Biochemist: An arginine on one of the target's helices sits between two acidic side chains of a 72-residue minibinder. The target is a GntR family transcriptional regulator from Actinomycetes.

The target sequence, possibly a single domain, is: MQIVVDHDATEPPYEQVRRQVAAQAADGTLGPGARIPTVRALADTLGLAVNTVAKAYRVLEAEGVVETLGRRGTFIRSRTLTPDASEAAGTAADAYVAQLRRLGLARSEAIRLIEDRWP

The starting binder is: SRMSRFVYYWLNDDNGEFAKIFSPEELELIEDIGLFFYEDADEPGVDPELLAEYERRAKEFEERYERARRAQ

Co-folded model of the target and the binder:
Amino acid sequence: MQIVVDHDATEPPYEQVRRQVAAQAADGTLGPGARIPTVRALADTLGLAVNTVAKAYRVLEAEGVVETLGRRGTFIRSRTLTPDASEAAGTAADAYVAQLRRLGLARSEAIRLIEDRWP
Amino acid sequence: SRMSRFVYYWLNDDNGEFAKIFSPEELELIEDIGLFFYEDADEPGVDPELLAEYERRAKEFEERYERARRAQ
């Protein structure tokens, strides 16, 4: 993900970040399910205040561009997922993780099983 | 709530008004609180004592911010 902030522009920095993330999500540069940097990491990279990047991410979430999953991160939302479909996908993932942990499998094996089976 | 007026003020501080009102030490805590409510407050297993403490401090900062803004 590449974001360029022009501090001399009249467009506020939070809007410049919001607009560029939304554009990259729309054109497929950031694919559905792609993880984007944490608020603090992006703020450090761009030399922006943390609240400025947090504001951009909040607006992107309200617009349905991203989904914030707490400590797990912020992700590009699928354009094809309704809220109901998103919830169903989460429930299925929880069940998968729970079953693999019950079998004693590590996180890396859970990832490899998905990769091996994904068409 | 995790979307208190304080978090709203913090997210919308485009003109650096927080730096005029709060000390550098307070600004560091404010950042931690803001990120906590953005990232952590709704996660399973969040420390309820930390949540309660941050809610209390956020309310105190909110009231000081509102008081300072009314004085302007």
């Amino acid at each position: 993900m590449q974001i360029v902030v022009d501090h001399d522009a009249t467009e506020p920095p939070y809007e410049q970040v919001r607009r560029q993330v939304a554009a990259q999500a729309a054109d497929g540069t950031l694919g559905p399910g792609a993880r984007i940097p944490t608020v603090r990491a992006l703020a450090d990279t761009l030399g922006l205040a943390v609240n400025t990047v947090a504001k951009a991410y909040r607006v992107l979430e309200a617009e349905g561009v991203v989904e914030t999953l707490g400590r797990r991160g912020t992700f590009i939302r699928s354009r094809t997922l309704t809220p109901d479909a998103s919830e169903a996908a989460g429930t299925a993932a929880d069940a998968y993780v729970a079953q693999l942990r019950r079998l004693g499998l590590a996180r890396s094996e859970a990832i490899r099983l998905i990769e091996d089976r994904w068409p | 709530s995790r979307m208190s007026r304080f978090v709203y003020y913090w997210l919308n501080d485009d003109n650096g008004e927080f730096a005029k009102i709060f000390s550098p030490e307070e600004l560091e805590l404010i950042e931690d609180i803001g990120l906590f409510f953005y990232e952590d407050a709704d996660e399973p297993g969040v420390d309820p004592e930390l949540l309660a403490e941050y809610e209390r401090r956020a309310k105190e900062f909110e009231e000081r911010y509102e008081r300072a803004r009314r004085a302007q």

What surrounds that arginine?

Structural biologist: That is target R40. The site also includes V39, V50, N51, A54, K55, Y57 and R58 on helices, and a strand and loop running from T68 to R71. All structures and binding changes here come from computation, with no measurement to confirm them. Each round mutates the best binder so far, the parent sequence.

Biochemist: What do M3I and P44E do?

Structural biologist: Both are in binder loops, where M3 rests against target R58 and P44 has no lasting contact. The pair is predicted to be neutral, so the parent sequence stays. I3 still meets R58 and E44 only grazes target R71, suggesting little changes at the interface.

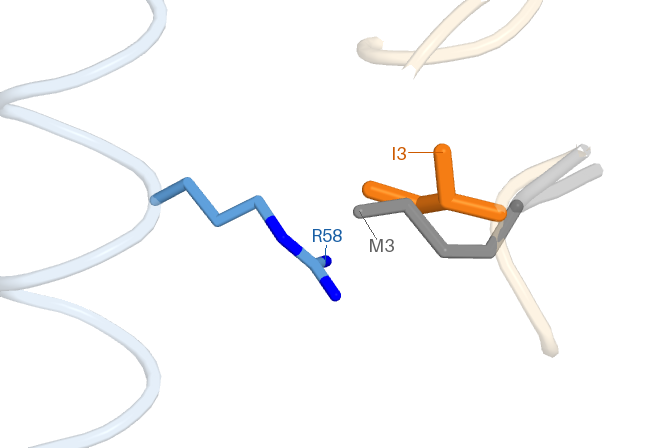
M3I beside target R58, with the old side chain gray, the new one orange and target residues blue. Each close-up shows one of several predicted models, with close polar atoms joined by dashes; a bond that most other predictions lack is treated as absent in the text.

Biochemist: And M3Q with D32Y?

Structural biologist: M3 touches target R58, while D32, on binder helix 3, forms a salt bridge with target R40. The prediction is again neutral, and neither is kept. Y32 loses the bridge, but Q3 hydrogen-bonds to R58, binder Y38 bonds to that arginine's backbone, and binder R2 pairs with target E61. The gains may offset the loss.

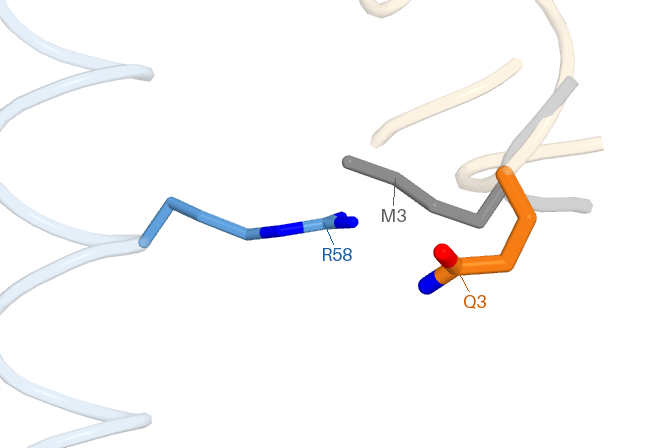
M3Q beside target R58.

Biochemist: What about two tyrosines, L11Y and L35Y?

Structural biologist: L11, on binder helix 1, lies against target A54 and K55. L35, on helix 3, covers target V39, R40 and V50. The variant comes out far behind in the prediction, with no reliable bound arrangement. Bulky, polar-tipped rings may fit poorly at either position or both.

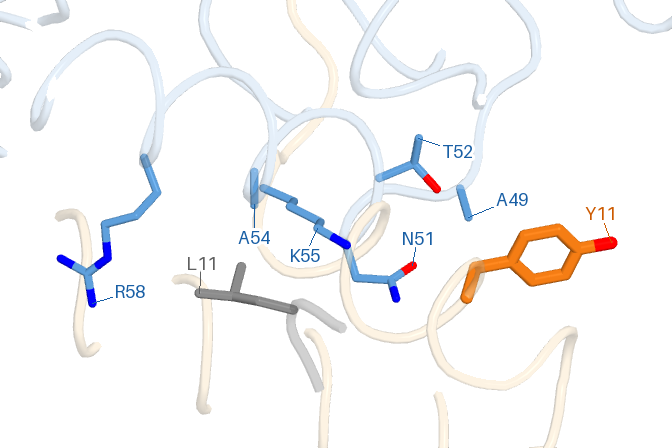
L11Y overlaid on the parent's pose, near target N51, A54, K55 and R58.

Biochemist: How about two aspartates, M3D and L11D?

Structural biologist: These replace the side chains touching target R58, A54 and K55. They are predicted to diminish binding sharply, and the binder cannot be placed with confidence. Despite the positive charges nearby, burying a carboxylate against A54 is probably costly, though M3D may contribute.

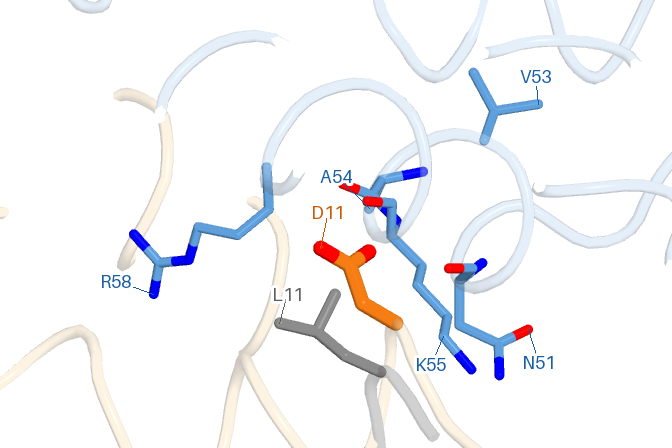
L11D overlaid on the parent's pose, near target A54, K55 and R58.

Biochemist: What does L35P do alone?

Structural biologist: It removes the leucine lying across target V39, R40 and V50, and is predicted to be deleterious. No dependable pose emerges. Proline lacks the backbone hydrogen that a helix uses for bonding, so it may distort helix 3 while also covering less of that patch.

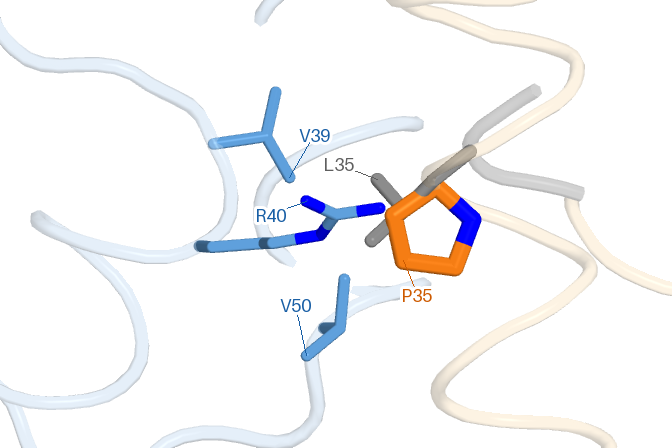
L35P facing target V39, R40 and V50.

Biochemist: And E28K with Y38F?

Structural biologist: Both are on binder helix 3. E28 has no persistent partner, while Y38 contacts target V39, Y57, R58 and T68, hydrogen-bonding to the threonine. The pair is predicted to boost binding and becomes the parent sequence. F38 retains V39, Y57 and R58 but loses T68, and K28 stays unengaged. The spot may prefer a wholly nonpolar group, although the charge reversal could help indirectly.

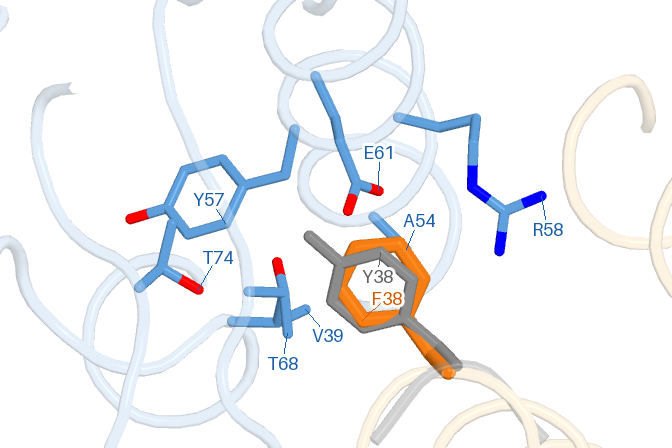
Y38F among target V39, Y57, R58 and T68.

Biochemist: What happens with W10S?

Structural biologist: W10, on binder helix 1, lies over target V50, N51 and A54, with a backbone hydrogen bond to N51. The mutation is predicted to be strongly deleterious, leaving the pose uncertain. Serine is presumably too small to replace the broad indole surface.

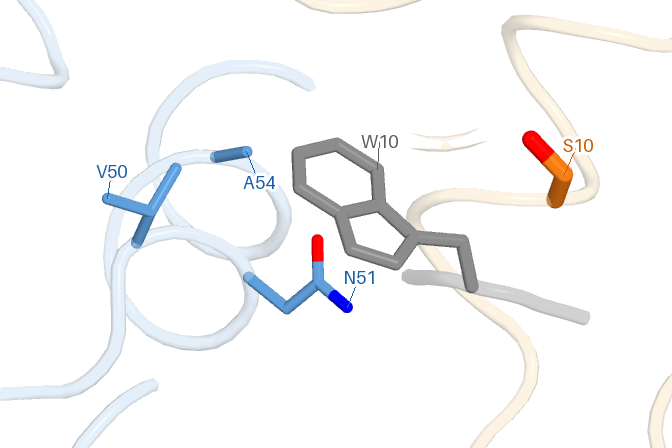
W10S beside target V50, N51 and A54.

Biochemist: How does the round with L35Q and D40Y go?

Structural biologist: L35 sits on target V39, R40 and V50, while D40, further along binder helix 3, only brushes target R71. Predicted binding diminishes greatly, and no convincing complex results. I suspect the polar amide between two valines, but the tyrosine's effect cannot be separated from it.

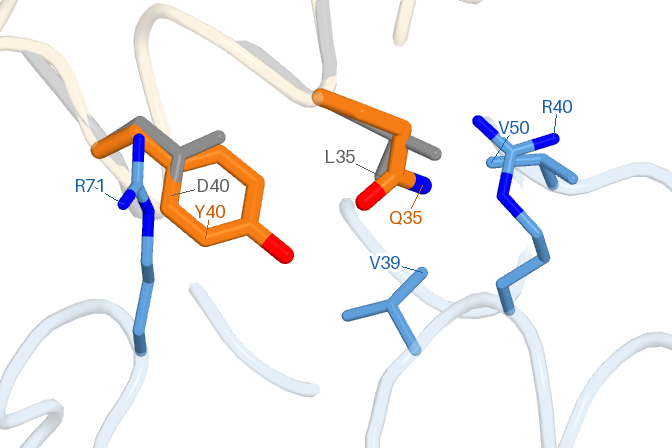
L35Q and D40Y overlaid on the parent's pose, with target V39, R40, V50 and R71.

Biochemist: And L11Q together with L35Q?

Structural biologist: In this parent sequence, L11 reaches target R58 as well as A54 and K55, and L35 holds its usual patch. The prediction puts the variant far behind, without a settled pose. Glutamine suits helices and is near leucine in size, so added polarity is the likelier problem.

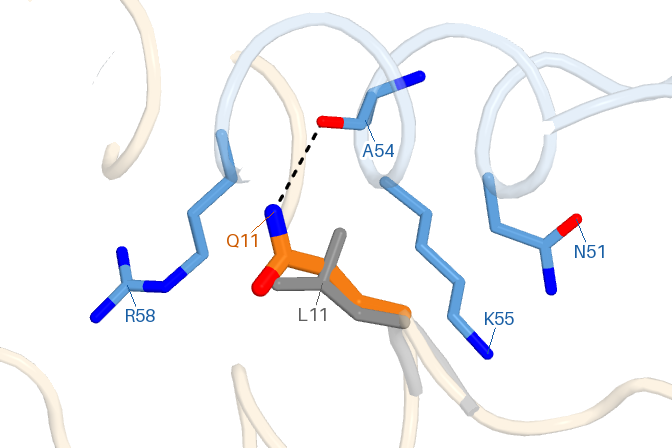
L11Q near target N51, A54, K55 and R58.

Biochemist: What about E31L and F38M?

Structural biologist: E31, on binder helix 3, forms a salt bridge with target R40 and leans on V50. F38 meets target V39, Y57 and R58. Together the mutations are predicted to be highly deleterious, with no trustworthy contacts to inspect. Leucine cannot keep the salt bridge, which may explain the drop, so this says little about methionine alone.

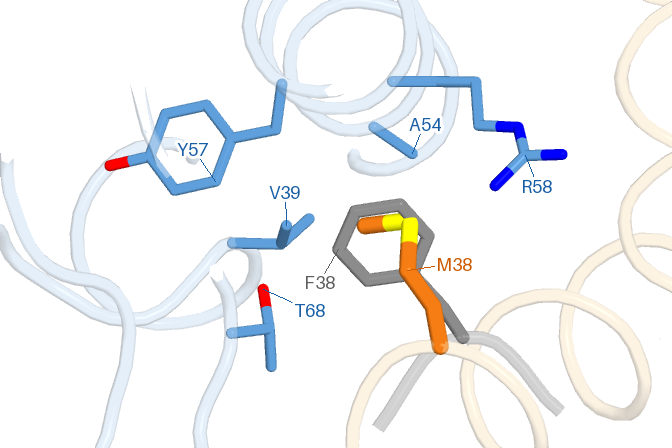
F38M among target V39, A54, Y57 and R58.

Biochemist: Suppose E31L comes with E43D instead?

Structural biologist: E31 pairs with target R40, and E43, in a binder loop, hydrogen-bonds to the backbone of target G70 and R71. This also comes out far behind in the prediction, its placement unresolved. Suspicion falls on the shared E31L, although the shorter aspartate might fail to reach that backbone.

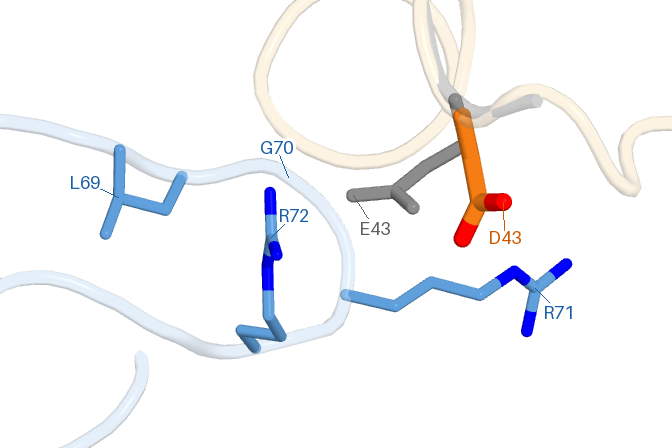
E43D beside target L69, G70, R71 and R72.

Biochemist: What do L11F and D40E give?

Structural biologist: L11 contacts target A54, K55 and R58, and binder D40 skims target R71. The combination is predicted to be beneficial, and both mutations enter the parent sequence. F11 and E40 keep the same partners. Elsewhere, binder D13 gains a backbone hydrogen bond to target N51, and binder E39 settles against target T68. Phenylalanine may better cover the alanine and the hydrocarbon stems of lysine and arginine, but neither mutation is isolated. The earlier tyrosine here carries an extra hydroxyl and comes paired with L35Y.

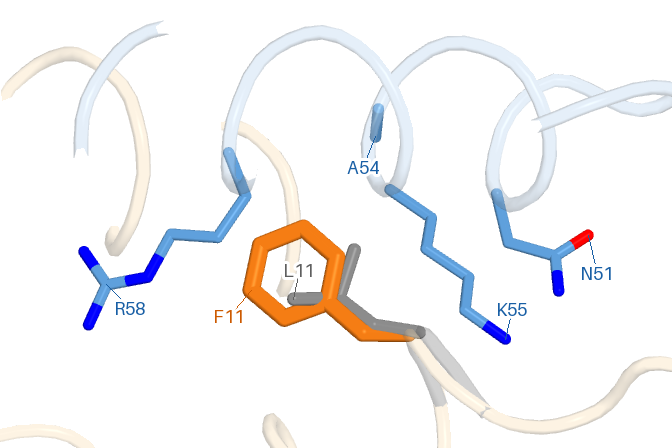
L11F near target N51, A54, K55 and R58.

Biochemist: And M3Y with W10F?

Structural biologist: M3 now makes only glancing contact with target R58, while W10 spans target V50, N51 and A54. The pair is predicted to diminish binding severely, and no clear pose is found. Since position 3 accepts isoleucine and glutamine in the neutral rounds, the smaller ring at position 10 seems the likelier cause.

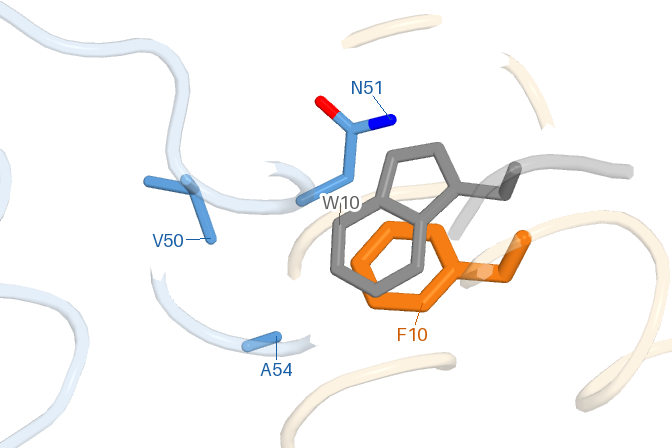
W10F beside target V50, N51 and A54.

Biochemist: How do E31Q and E39A fare?

Structural biologist: E31 bridges to target R40. Binder E39, on helix 3, touches target T68 and shares a backbone-to-backbone hydrogen bond with G70. The variant falls far behind in the prediction and lacks a reliable pose. Glutamine keeps glutamate's shape without its charge, which hints that the charge matters, though trimming E39 could also cost packing.

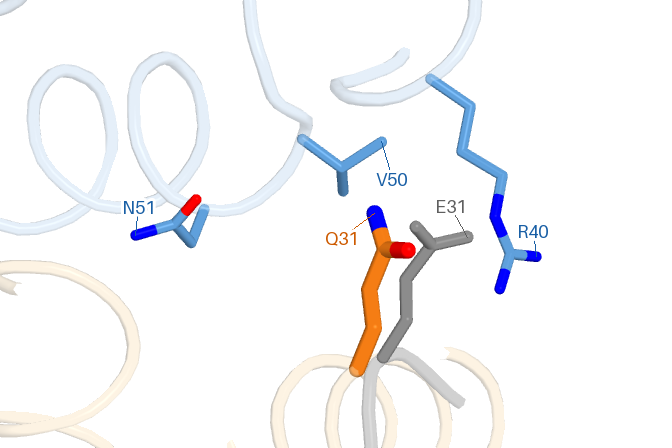
E31Q overlaid on the parent's pose, near target R40, V50 and N51.

Biochemist: What about F11E and F38E?

Structural biologist: F11 lies on target A54, K55 and R58, and F38 now on Y57 and R58. The glutamates are predicted to be very deleterious, with the binder's position left in doubt. Any attraction to the basic side chains apparently fails to repay the lost nonpolar contact.

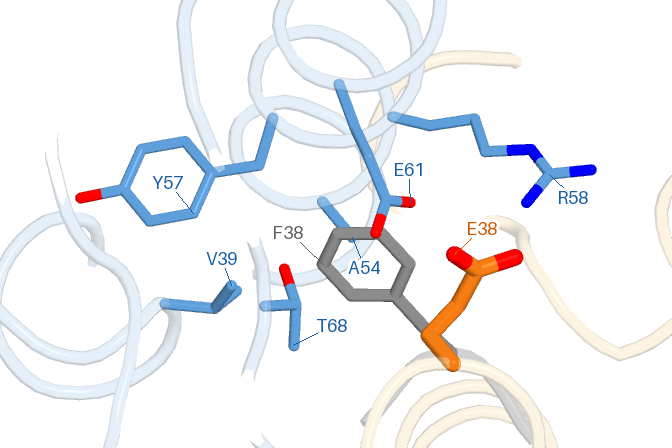
F38E overlaid on the parent's pose, near target A54, Y57, R58 and E61.

Biochemist: And F38L by itself?

Structural biologist: It replaces the ring resting on target Y57 and R58. This comes out ahead in the prediction and is carried forward. L38 keeps R58 and trades Y57 for target A54, while binder E43 gains contact with target L69. An aromatic ring seems unnecessary here, and a compact, branched hydrophobe may sit more snugly against the target helix.

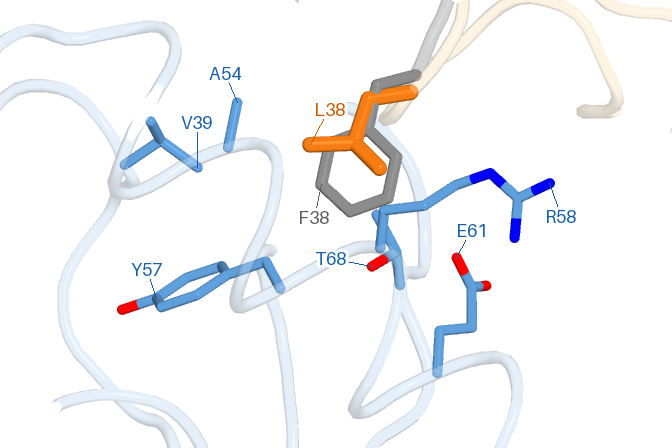
F38L among target V39, A54, Y57 and R58.

Biochemist: Which design is best overall?

Structural biologist: The one carrying L11F, E28K, Y38L and D40E, which comes out far ahead of the start in the prediction and has a confidently modelled interface.

Its sequence is: SRMSRFVYYWFNDDNGEFAKIFSPEELKLIEDIGLFFLEEADEPGVDPELLAEYERRAKEFEERYERARRAQ

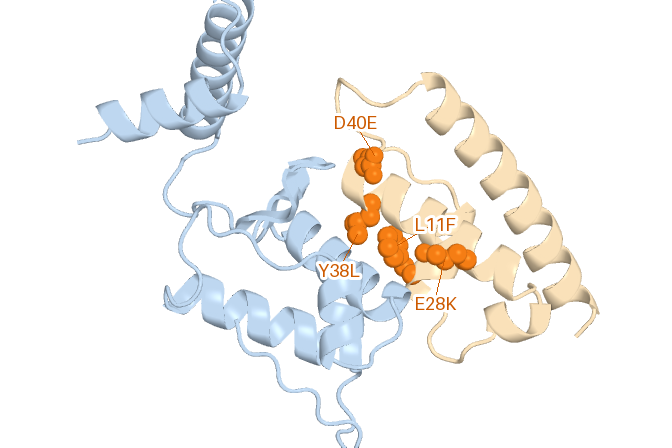
The final complex, with the target pale blue, the binder pale orange and side chains that differ from the start as orange spheres.

Biochemist: So what does this target want from a binder?

Structural biologist: The predictions favor a nonpolar core of four binder residues. These are tryptophan at 10 over target V50, N51 and A54; phenylalanine at 11 against A54, K55 and R58; leucine at 35 across V39, R40 and V50; and leucine at 38 against A54 and R58.

Beside that core, they favor glutamate at 31 for target R40, although it never changes alone. Binder D32 also pairs with R40, binder N12 and D14 engage target K55, and binder E39 and E43 meet the target strand from T68 to G70. Binder positions 3, 32 and 44 look more forgiving.

The predictions argue against shrinking W10, putting proline at 35, removing the charge at 31, or placing polar or acidic side chains in the core, even where the target offers a lysine or arginine nearby.